The target is a halobacterial output domain-containing protein from the Halobacteriales, a group of salt-loving archaea. Its sequence, which may cover just one domain, is: MQTPIETELTYRIDDDQSASEAVLDAVAERVGVDVLDLSTPLYDAVDPEALDAFYRTSGDERAATRVSFEYCGYEVTVSGDGTVALDAVAGGDARLG

The site is a largely helical surface with neighboring loops and a stretch of strand, where charged and hydrophobic side chains sit close together. The binder is a nanobody, which starts out as: EVQLVESGGGVVQPGGSLRLSCAASGFTSIPLVMYWYRQAAGIERELIAMISDRGRPLYVDSVKGRFTISRDNSENTMYLQMNSLRAEDTGLYYCAALTRDPRSGSESLYWGQGTLVTVSS

Predicted complex (target, then binder):
């Protein structure tokens, strides 16, 4: 019996990586593949330059500003405090709950 | 010399709509990213939406499906269409723009003065 996909996963964005790189790493790890094997380019889901700019300009902000988008079957949330959270989205369902 | 001027704020009932505009002037090139922030009384300013010079938007969860950000690079103007407004959307809405100096690569973030949106019955 296959174990269900976990619905929660949190990554920290390393000091030497961009928010876009952290999203790719997080999703690839959750799916169990190399980043190069991800079937959907990130730019189909979010503008990587805008996402990276959001994170760069959020630097020392104490506010827990968060942005989210759907990517590779996950609801991806990037927080200005340096975290990437993944919540599984029901595949094949046209709606988010 | 750089200016961001917001307009379109006002008083609206819950469930109503407003369209905000942000006119950018004095920039030597179009901003790399433009943003909408809002600030409710007693709360720190929060990002609500942003859009790059390529036109792909990004939203925070609380406004997804209700707000639409867009920009017209030929007019150097950004818009925020706000639908299904709620009392918690009340606040001062700020436009912001990120630029990059093509020679040095230095980035600068510019802010507007804000436009007030009040959602009340």
């Amino acid at each position: 019996m296959q174990t269900p996909i976990e619905t929660e996963l949190t990554y920290r964005i390393d000091d030497d990586q961009s928010a876009s790189e952290a999203v790719l790493d997080a999703v690839a790890e959750r799916v169990g593949v190399d980043v190069l094997d991800l079937s959907t380019p990130l730019y189909d889901a979010v503008d990587p330059e805008a996402l990276d700019a959001f994170y760069r300009t959020s630097g020392d902000e104490r506010a827990a500003t968060r942005v989210s988008f759907e990517y590779c079957g996950y609801e991806v949330t990037v927080s200005g405090d340096g975290t990437v959270a993944l919540d599984a989205v029901a595949g094949g369902d046209a709606r988010l709950g | 010399e750089v200016q961001l001027v917001e307009s379109g704020g006002g008083v609206v009932q819950p469930g109503g709509s407003l369209r905000l505009s942000c006119a950018a002037s004095g920039f030597t090139s179009i901003p790399l990213v433009m943003y909408w922030y809002r600030q409710a009384a007693g709360i720190e300013r929060e990002l609500i939406a942003m859009i790059s010079d390529r036109g792909r938007p990004l939203y925070v969860d609380s406004v997804k499906g209700r707000f639409t950000i867009s920009r017209d690079n030929s007019e150097n103007t950004m818009y925020l269409q706000m639908n299904s407004l709620r009392a918690e959307d009340t606040g001062l809405y700020y436009c912001a723009a990120l630029t990059r100096d093509p020679r040095s690569g230095s980035e600068s973030l510019y802010w507007g003065q804000g436009t007030l949106v009040t959602v009340s019955s």

All structures and binding effects described here come from computer predictions rather than experiments. Residues are numbered sequentially along each chain, without an antibody numbering scheme.

At the outset, the binder's CDR1 rests on target Glu49 and Ala50, while CDR2 reaches from the region around target Asp47 across to Phe54 and Val67. CDR3 lies beside target Arg56, and framework residues meet target Phe54, Ser68 and Glu75. Each mutant is built on and compared with the parent sequence, meaning the best design so far.

When you put Y35S/S52K into the binder, predicted affinity for the target falls. In the parent, Tyr35 of CDR1 grazes target Ala53, Phe54 and Thr57, and Ser52 of CDR2 hydrogen bonds to target Asp47. Lysine could complement that aspartate's charge but may be too long for the space. The mutant has no reliable pose, so either mutation could be responsible.

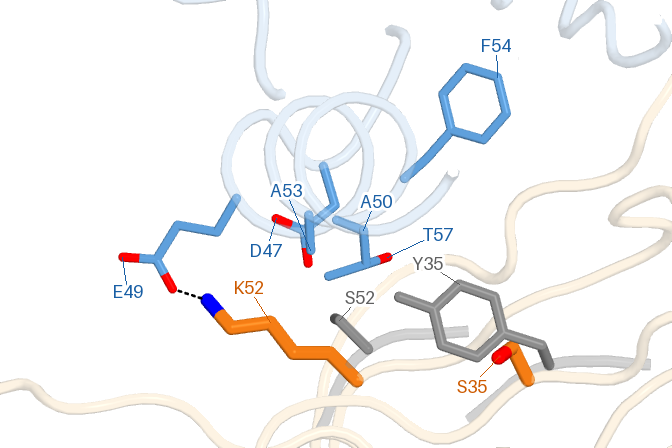
Y35S/S52K near target Asp47, Ala53 and Phe54, with old side chains in gray, new ones in orange and target residues in blue. Dashes in these pictures mark polar contacts in a single prediction; the text follows the consensus of the predictions, so the two can differ.

In silico, R56F should not appreciably alter affinity. The binder's Arg56, in CDR2, hydrogen bonds to the backbone of target Tyr43 and Asp44 and lies against Asp44, Val46 and Asp47. Phenylalanine loses those bonds and only brushes the area, suggesting that they bring little net benefit here. The parent sequence stays.

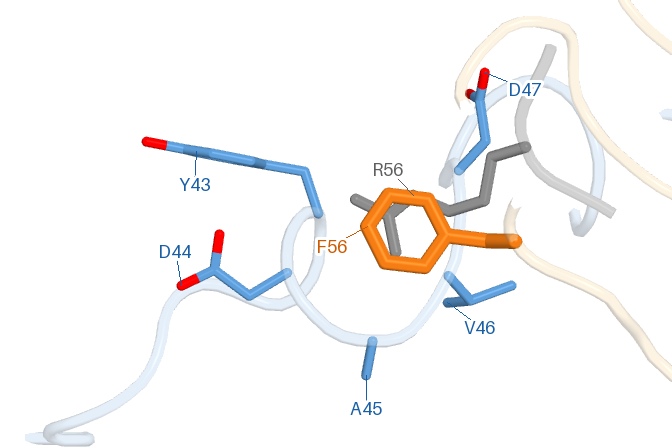
R56F beside target Tyr43, Asp44, Val46 and Asp47.

Now, when it comes to V33S/L98H, modelled binding gets worse. Val33 in CDR1 sits against target Ala50, while Leu98 in CDR3 lightly touches target Ala53 and Arg56. Both replacements are more polar and may suit the alanine methyl groups less well, though the mutant cannot be placed with confidence.

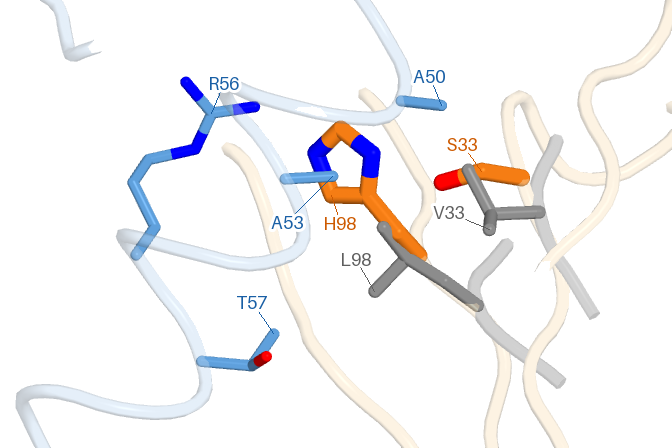
V33S/L98H with target Ala50, Ala53, Arg56 and Thr57.

For the E107Y mutant, we'd expect binding to be weaker than the parent sequence's. Glu107 in CDR3 forms a salt bridge with target Arg56, which neutral tyrosine cannot preserve. No dependable pose emerges, but a reasonable inference is that the ring fails to make up for the lost charge pair in this parent.

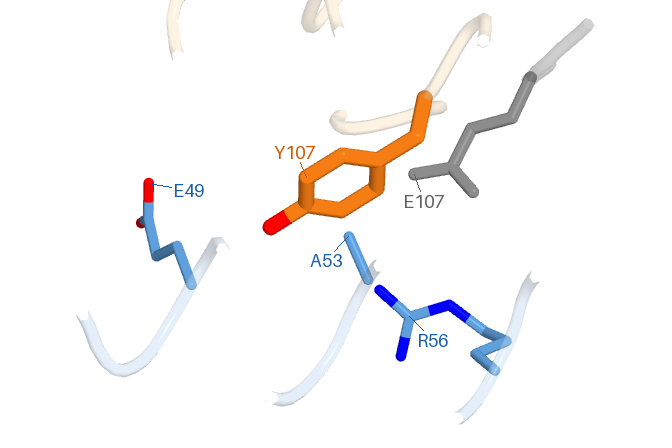
E107Y near target Glu49, Ala53 and Arg56.

With L32Y/V33G/R54L/L58Y in place, binding is expected to decrease sharply relative to the parent sequence. In CDR1, Leu32 and Val33 normally cover target Glu49 and Ala50. In CDR2, Arg54 skims target Asp47, and Leu58 nestles against target Val46, Val67 and Phe69. Removing the valine side chain while adding rings elsewhere could spoil the fit, but without a trustworthy structure the cause stays open.

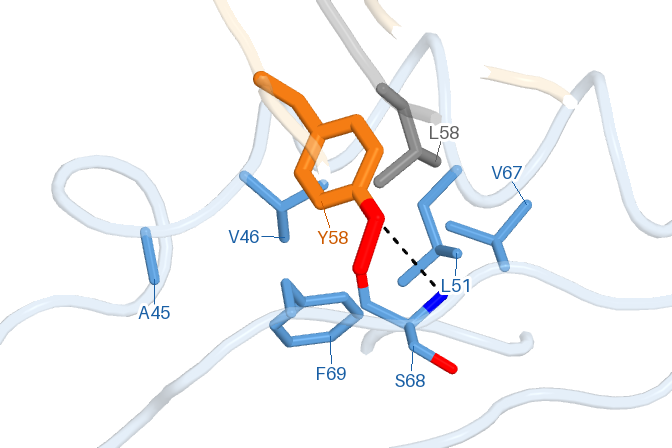
L58Y among target Val46, Leu51, Val67 and Phe69.

When you put S52Y/R56T into the binder, computed affinity drops. These CDR2 positions supply the hydrogen bonds to target Asp47 and to the backbone of Tyr43 and Asp44. Tyrosine may be too bulky to stand in for serine, and threonine too short to reach the backbone, although the mutant's placement is uncertain.

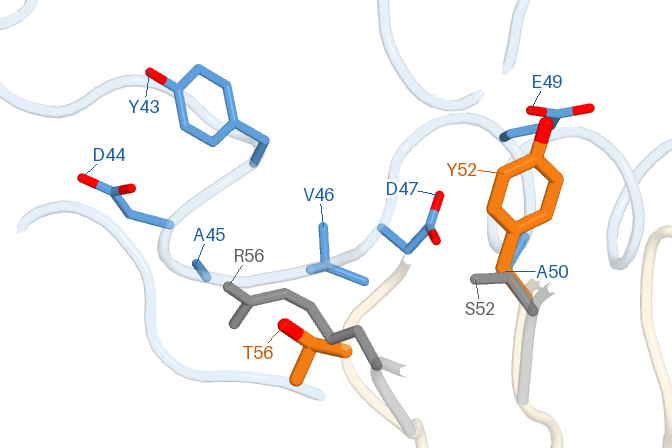
S52Y/R56T laid onto the parent's pose, beside target Tyr43, Asp44 and Asp47.

In silico, R56K/R100K should raise affinity for the target. The binder's Lys56 gives up arginine's backbone hydrogen bonds but still leans on target Val46 and Asp47. In CDR3, Arg100 holds a positive charge near target Arg56, whereas Lys100 makes no lasting target contact. Relief of that repulsion is a plausible explanation, though the two mutations are not separated. This mutant becomes the parent sequence.

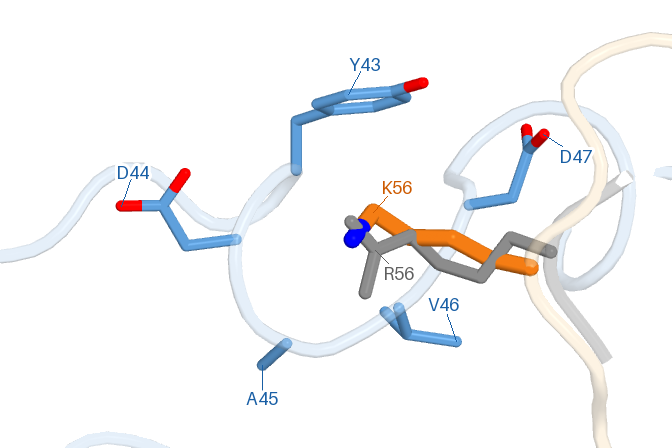
R56K alongside target Tyr43, Asp44, Val46 and Asp47.

As for S52A, predicted binding gets worse. Removing the serine hydroxyl removes its hydrogen bond to target Asp47, leaving alanine in faint contact with Asp47 and Ala50. Neighbors adjust too: binder Lys56 moves from target Val46 and Asp47 to Asp44, and binder Leu58 trades target Leu51 for Val46. The hydroxyl thus seems to help position CDR2.

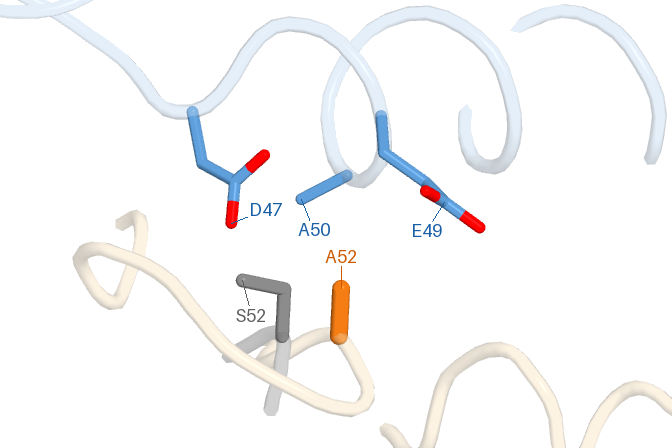
S52A next to target Asp47, Glu49 and Ala50.

For the G55L mutant, we'd expect weaker binding than the parent's. Gly55 in CDR2 only just reaches target Asp47, and the mutant has no well-defined pose. Glycine fits tight spaces and allows backbone angles that other residues resist, so leucine may crowd the site or strain the loop.

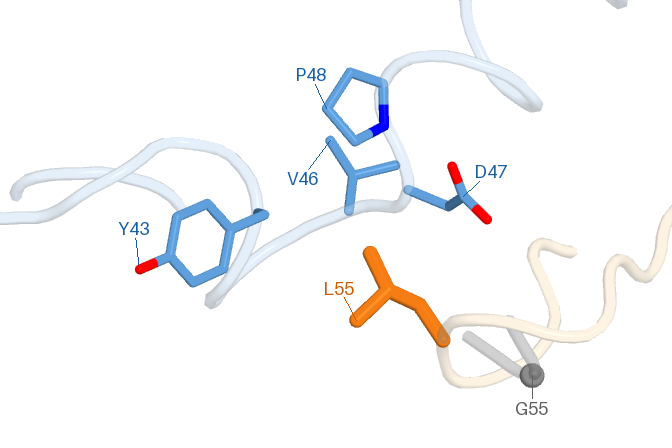
G55L near target Tyr43, Val46, Asp47 and Pro48.

Once R54Y is introduced, binding is expected to decrease relative to the parent sequence. The binder's Arg54 lies against target Asp47 in this parent, but tyrosine hardly engages it. Losing both that contact and a positive charge beside the carboxylate probably accounts for the decline.

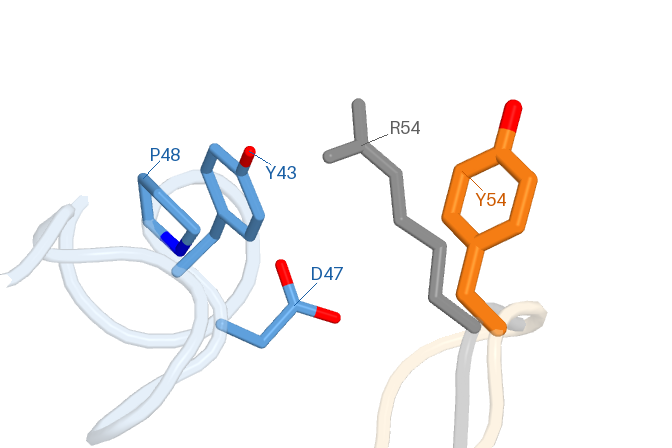
R54Y with target Tyr43, Asp47 and Pro48.

When you put G55F/L98Y into the binder, modelled affinity falls. The original contacts are marginal, Gly55 with target Asp47 and Leu98 with target Ala53 and Arg56, and the mutant's pose is unresolved, so contacts explain little. The result agrees with a preference for glycine at binder position 55, though Tyr98 may contribute.

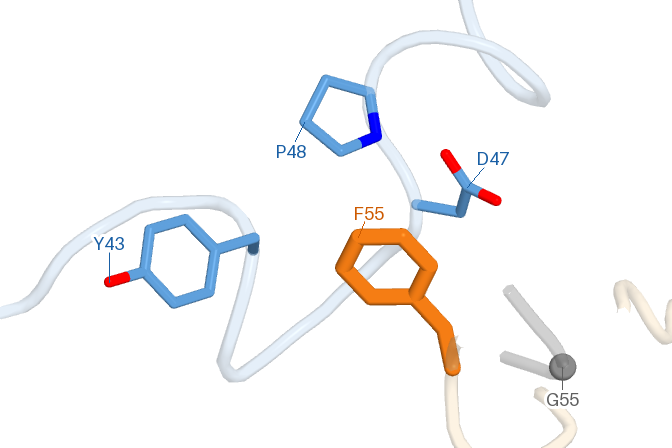
G55F beside target Tyr43, Asp47 and Pro48.

In silico, M50W/L58M/L98T/E107Y should raise affinity substantially. In CDR2, Trp50 keeps methionine's contacts with target Ala50 and Phe54 and extends to Leu51 and Val67. Binder Met58 retains target Val67 while giving up Leu51. In CDR3, Thr98 settles against target Ala53, and Tyr107 exchanges the salt bridge for packing across target Ala53, Arg56 and Thr57.

The whole binder shifts as well. Its Val33, Tyr35 and Leu109 gain contact with target Ala50, Phe54 and Thr57, respectively, while framework Asp61 and Lys64 lose their hydrogen bonds to target Ser68. Broader burial of nonpolar surface likely drives the gain, but no single mutation can claim it. Notice that E107Y, unfavorable alone, is part of this combination: a side chain's value may depend on its neighbors and the pose. All four mutations enter the parent sequence.

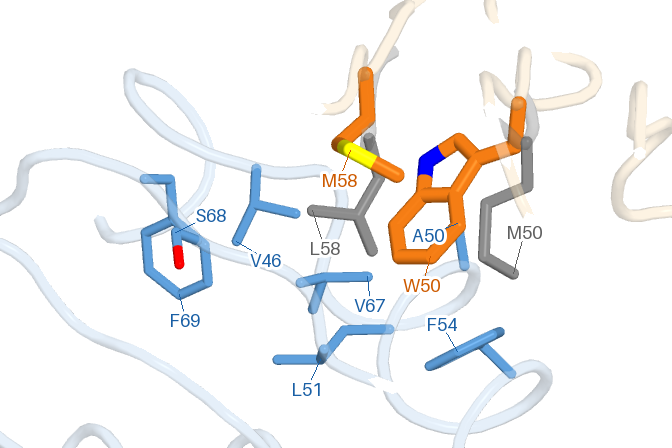
M50W/L58M among target Ala50, Leu51, Phe54 and Val67.

Now, when it comes to V33N/Y107N, computed binding gets much worse. Binder Val33 covers target Ala50, and Tyr107 spans target Ala53, Arg56 and Thr57. Short, polar asparagine is probably a poor substitute for such packing, although there is no convincing pose to show which loss matters more.

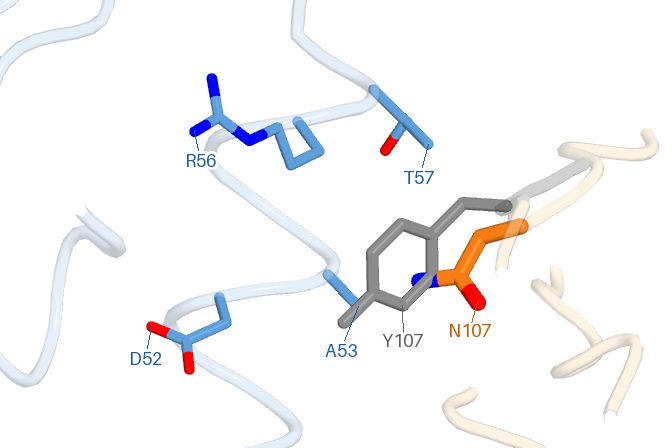
Y107N laid onto the parent's pose, near target Ala53, Arg56 and Thr57.

For the Y35W mutant, we'd expect binding to be weaker than the parent sequence's. Tryptophan keeps tyrosine's contact with target Phe54 and adds Ala53, but binder Thr98 loses its own hold on Ala53. The larger ring may simply displace a neighbor from surface that is already covered.

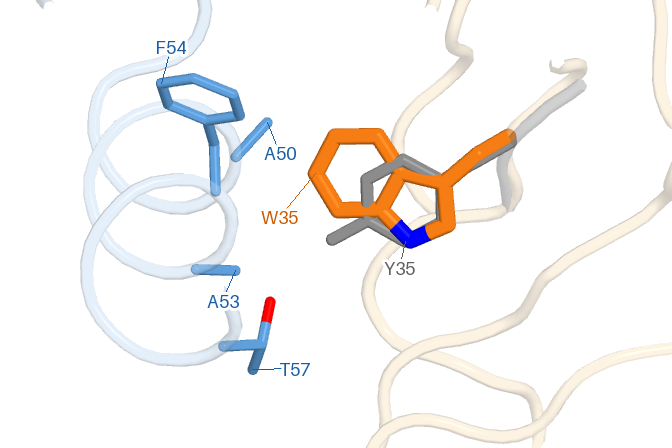
Y35W facing target Ala50, Ala53, Phe54 and Thr57.

Once R54N is introduced, binding is expected to increase relative to the parent sequence. Binder Arg54 rests on target Tyr43 and forms a salt bridge with Asp47, whereas asparagine hydrogen bonds to both. Elsewhere, framework Tyr37 gains packing on target Ala63 and Ala64 and a hydrogen bond to the Ala64 backbone. Binder Tyr35 and Leu47 let go of target Phe54, and Tyr107 releases target Thr57. The compact amide may fit this polar edge better than a long, flexible arginine, and it is carried forward.

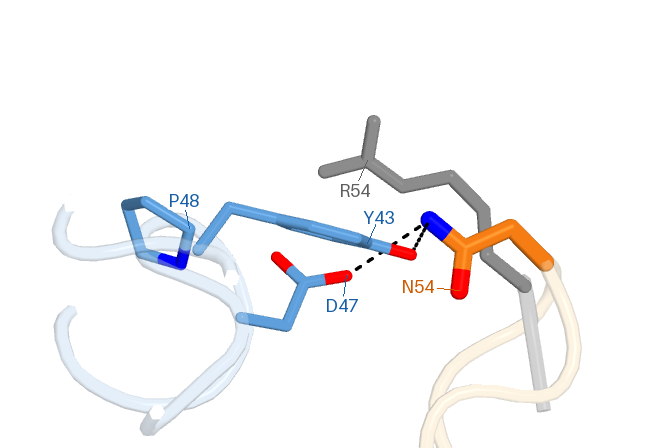
R54N next to target Tyr43, Asp47 and Pro48.

When you put L32Y/W50S/K56F/T98L into the binder, predicted affinity falls steeply. Leu32 is peripheral in this parent, but Trp50 covers the target's hydrophobic patch, Lys56 hydrogen bonds to the backbone of target Tyr43 and Asp44, and Thr98 meets target Ala53. Losing the tryptophan ring is an obvious suspect, though the combined mutations and an uncertain pose prevent a firm assignment.

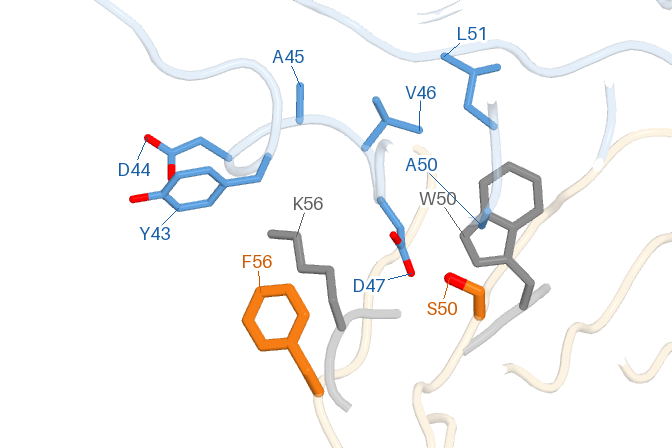
W50S/K56F with target Tyr43, Asp47, Ala50 and Leu51.

In silico, S52N/K56F/T98L/K100R should lower affinity greatly. These mutations replace the serine bonded to target Asp47, remove lysine's bonds to the target backbone, alter the side chain on target Ala53 and restore the arginine once close to target Arg56. No reliable pose is available to sort out these effects, but keeping Trp50 is evidently not enough.

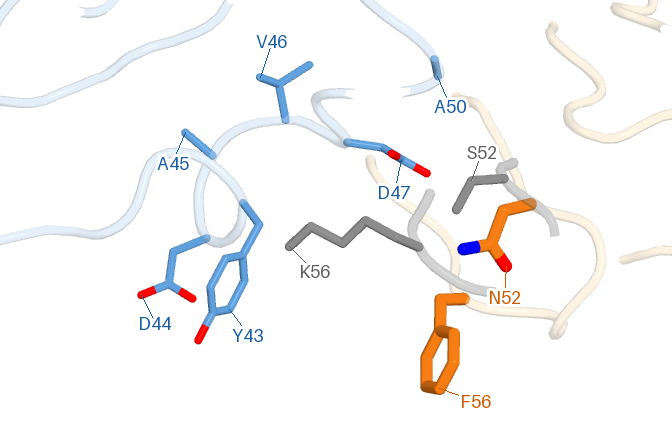
S52N/K56F near target Tyr43, Asp44, Asp47 and Ala50.

As for W50S/K56F, modelled binding gets far worse. Where binder Trp50 spreads over target Val46, Ala50, Leu51, Phe54 and Val67, serine merely grazes Ala50. Binder Phe56 loses lysine's hydrogen bonds and scarcely reaches target Asp47. The pose shifts, and binder Tyr37 comes away from target Ala63 and Ala64. Since phenylalanine at position 56 is tolerated in the starting design, W50S is the likelier cause, although that comparison involves a different parent.

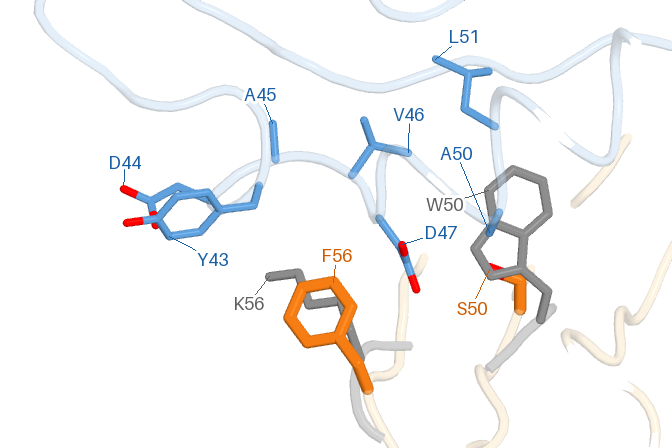
W50S/K56F beside target Tyr43, Val46, Asp47, Ala50 and Leu51.

The best design overall is therefore M50W/R54N/R56K/L58M/L98T/R100K/E107Y, which has a confidently modelled interface and is predicted to bind far better than the starting nanobody. Its sequence is: EVQLVESGGGVVQPGGSLRLSCAASGFTSIPLVMYWYRQAAGIERELIAWISDNGKPMYVDSVKGRFTISRDNSENTMYLQMNSLRAEDTGLYYCAATTKDPRSGSYSLYWGQGTLVTVSS

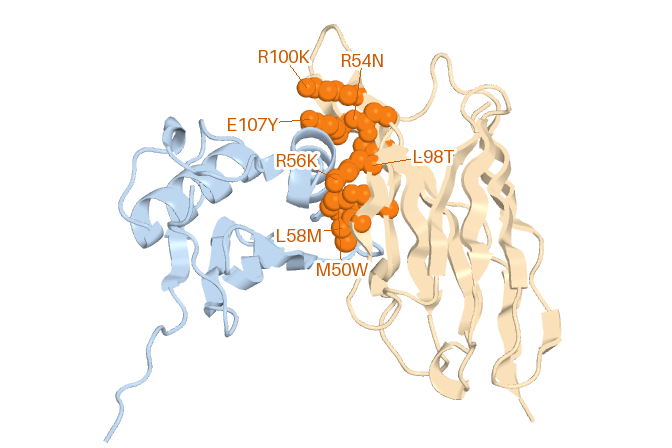
The final complex, with the target in pale blue, the binder in pale orange and side chains that differ from the start as orange spheres.

What the predictions favor for this target is broad hydrophobic coverage with a well-fitted polar edge. At the center, a large aromatic at binder position 50 covers the patch around target Leu51 and Phe54, flanked by Val33 on target Ala50 and Met58 on target Val67. In that setting, compact Thr98 and aromatic Tyr107 suit the surface around target Ala53. Binder Tyr37, Leu109 and Trp111 extend the interface toward the target's Asp60 to Ala64 loop, though none is tested by mutation.

Around target Tyr43 and Asp47, the predictions favor small hydrogen-bonding side chains at binder positions 52 and 54, with glycine at 55. Lysines at 56 and 100 are preferred as a pair over arginines, possibly because this keeps positive charge away from target Arg56. They argue against bulky residues at binder positions 52 and 55, tyrosine at 54, tryptophan at 35, and small polar replacements for the packing residues at 33, 50 and 107.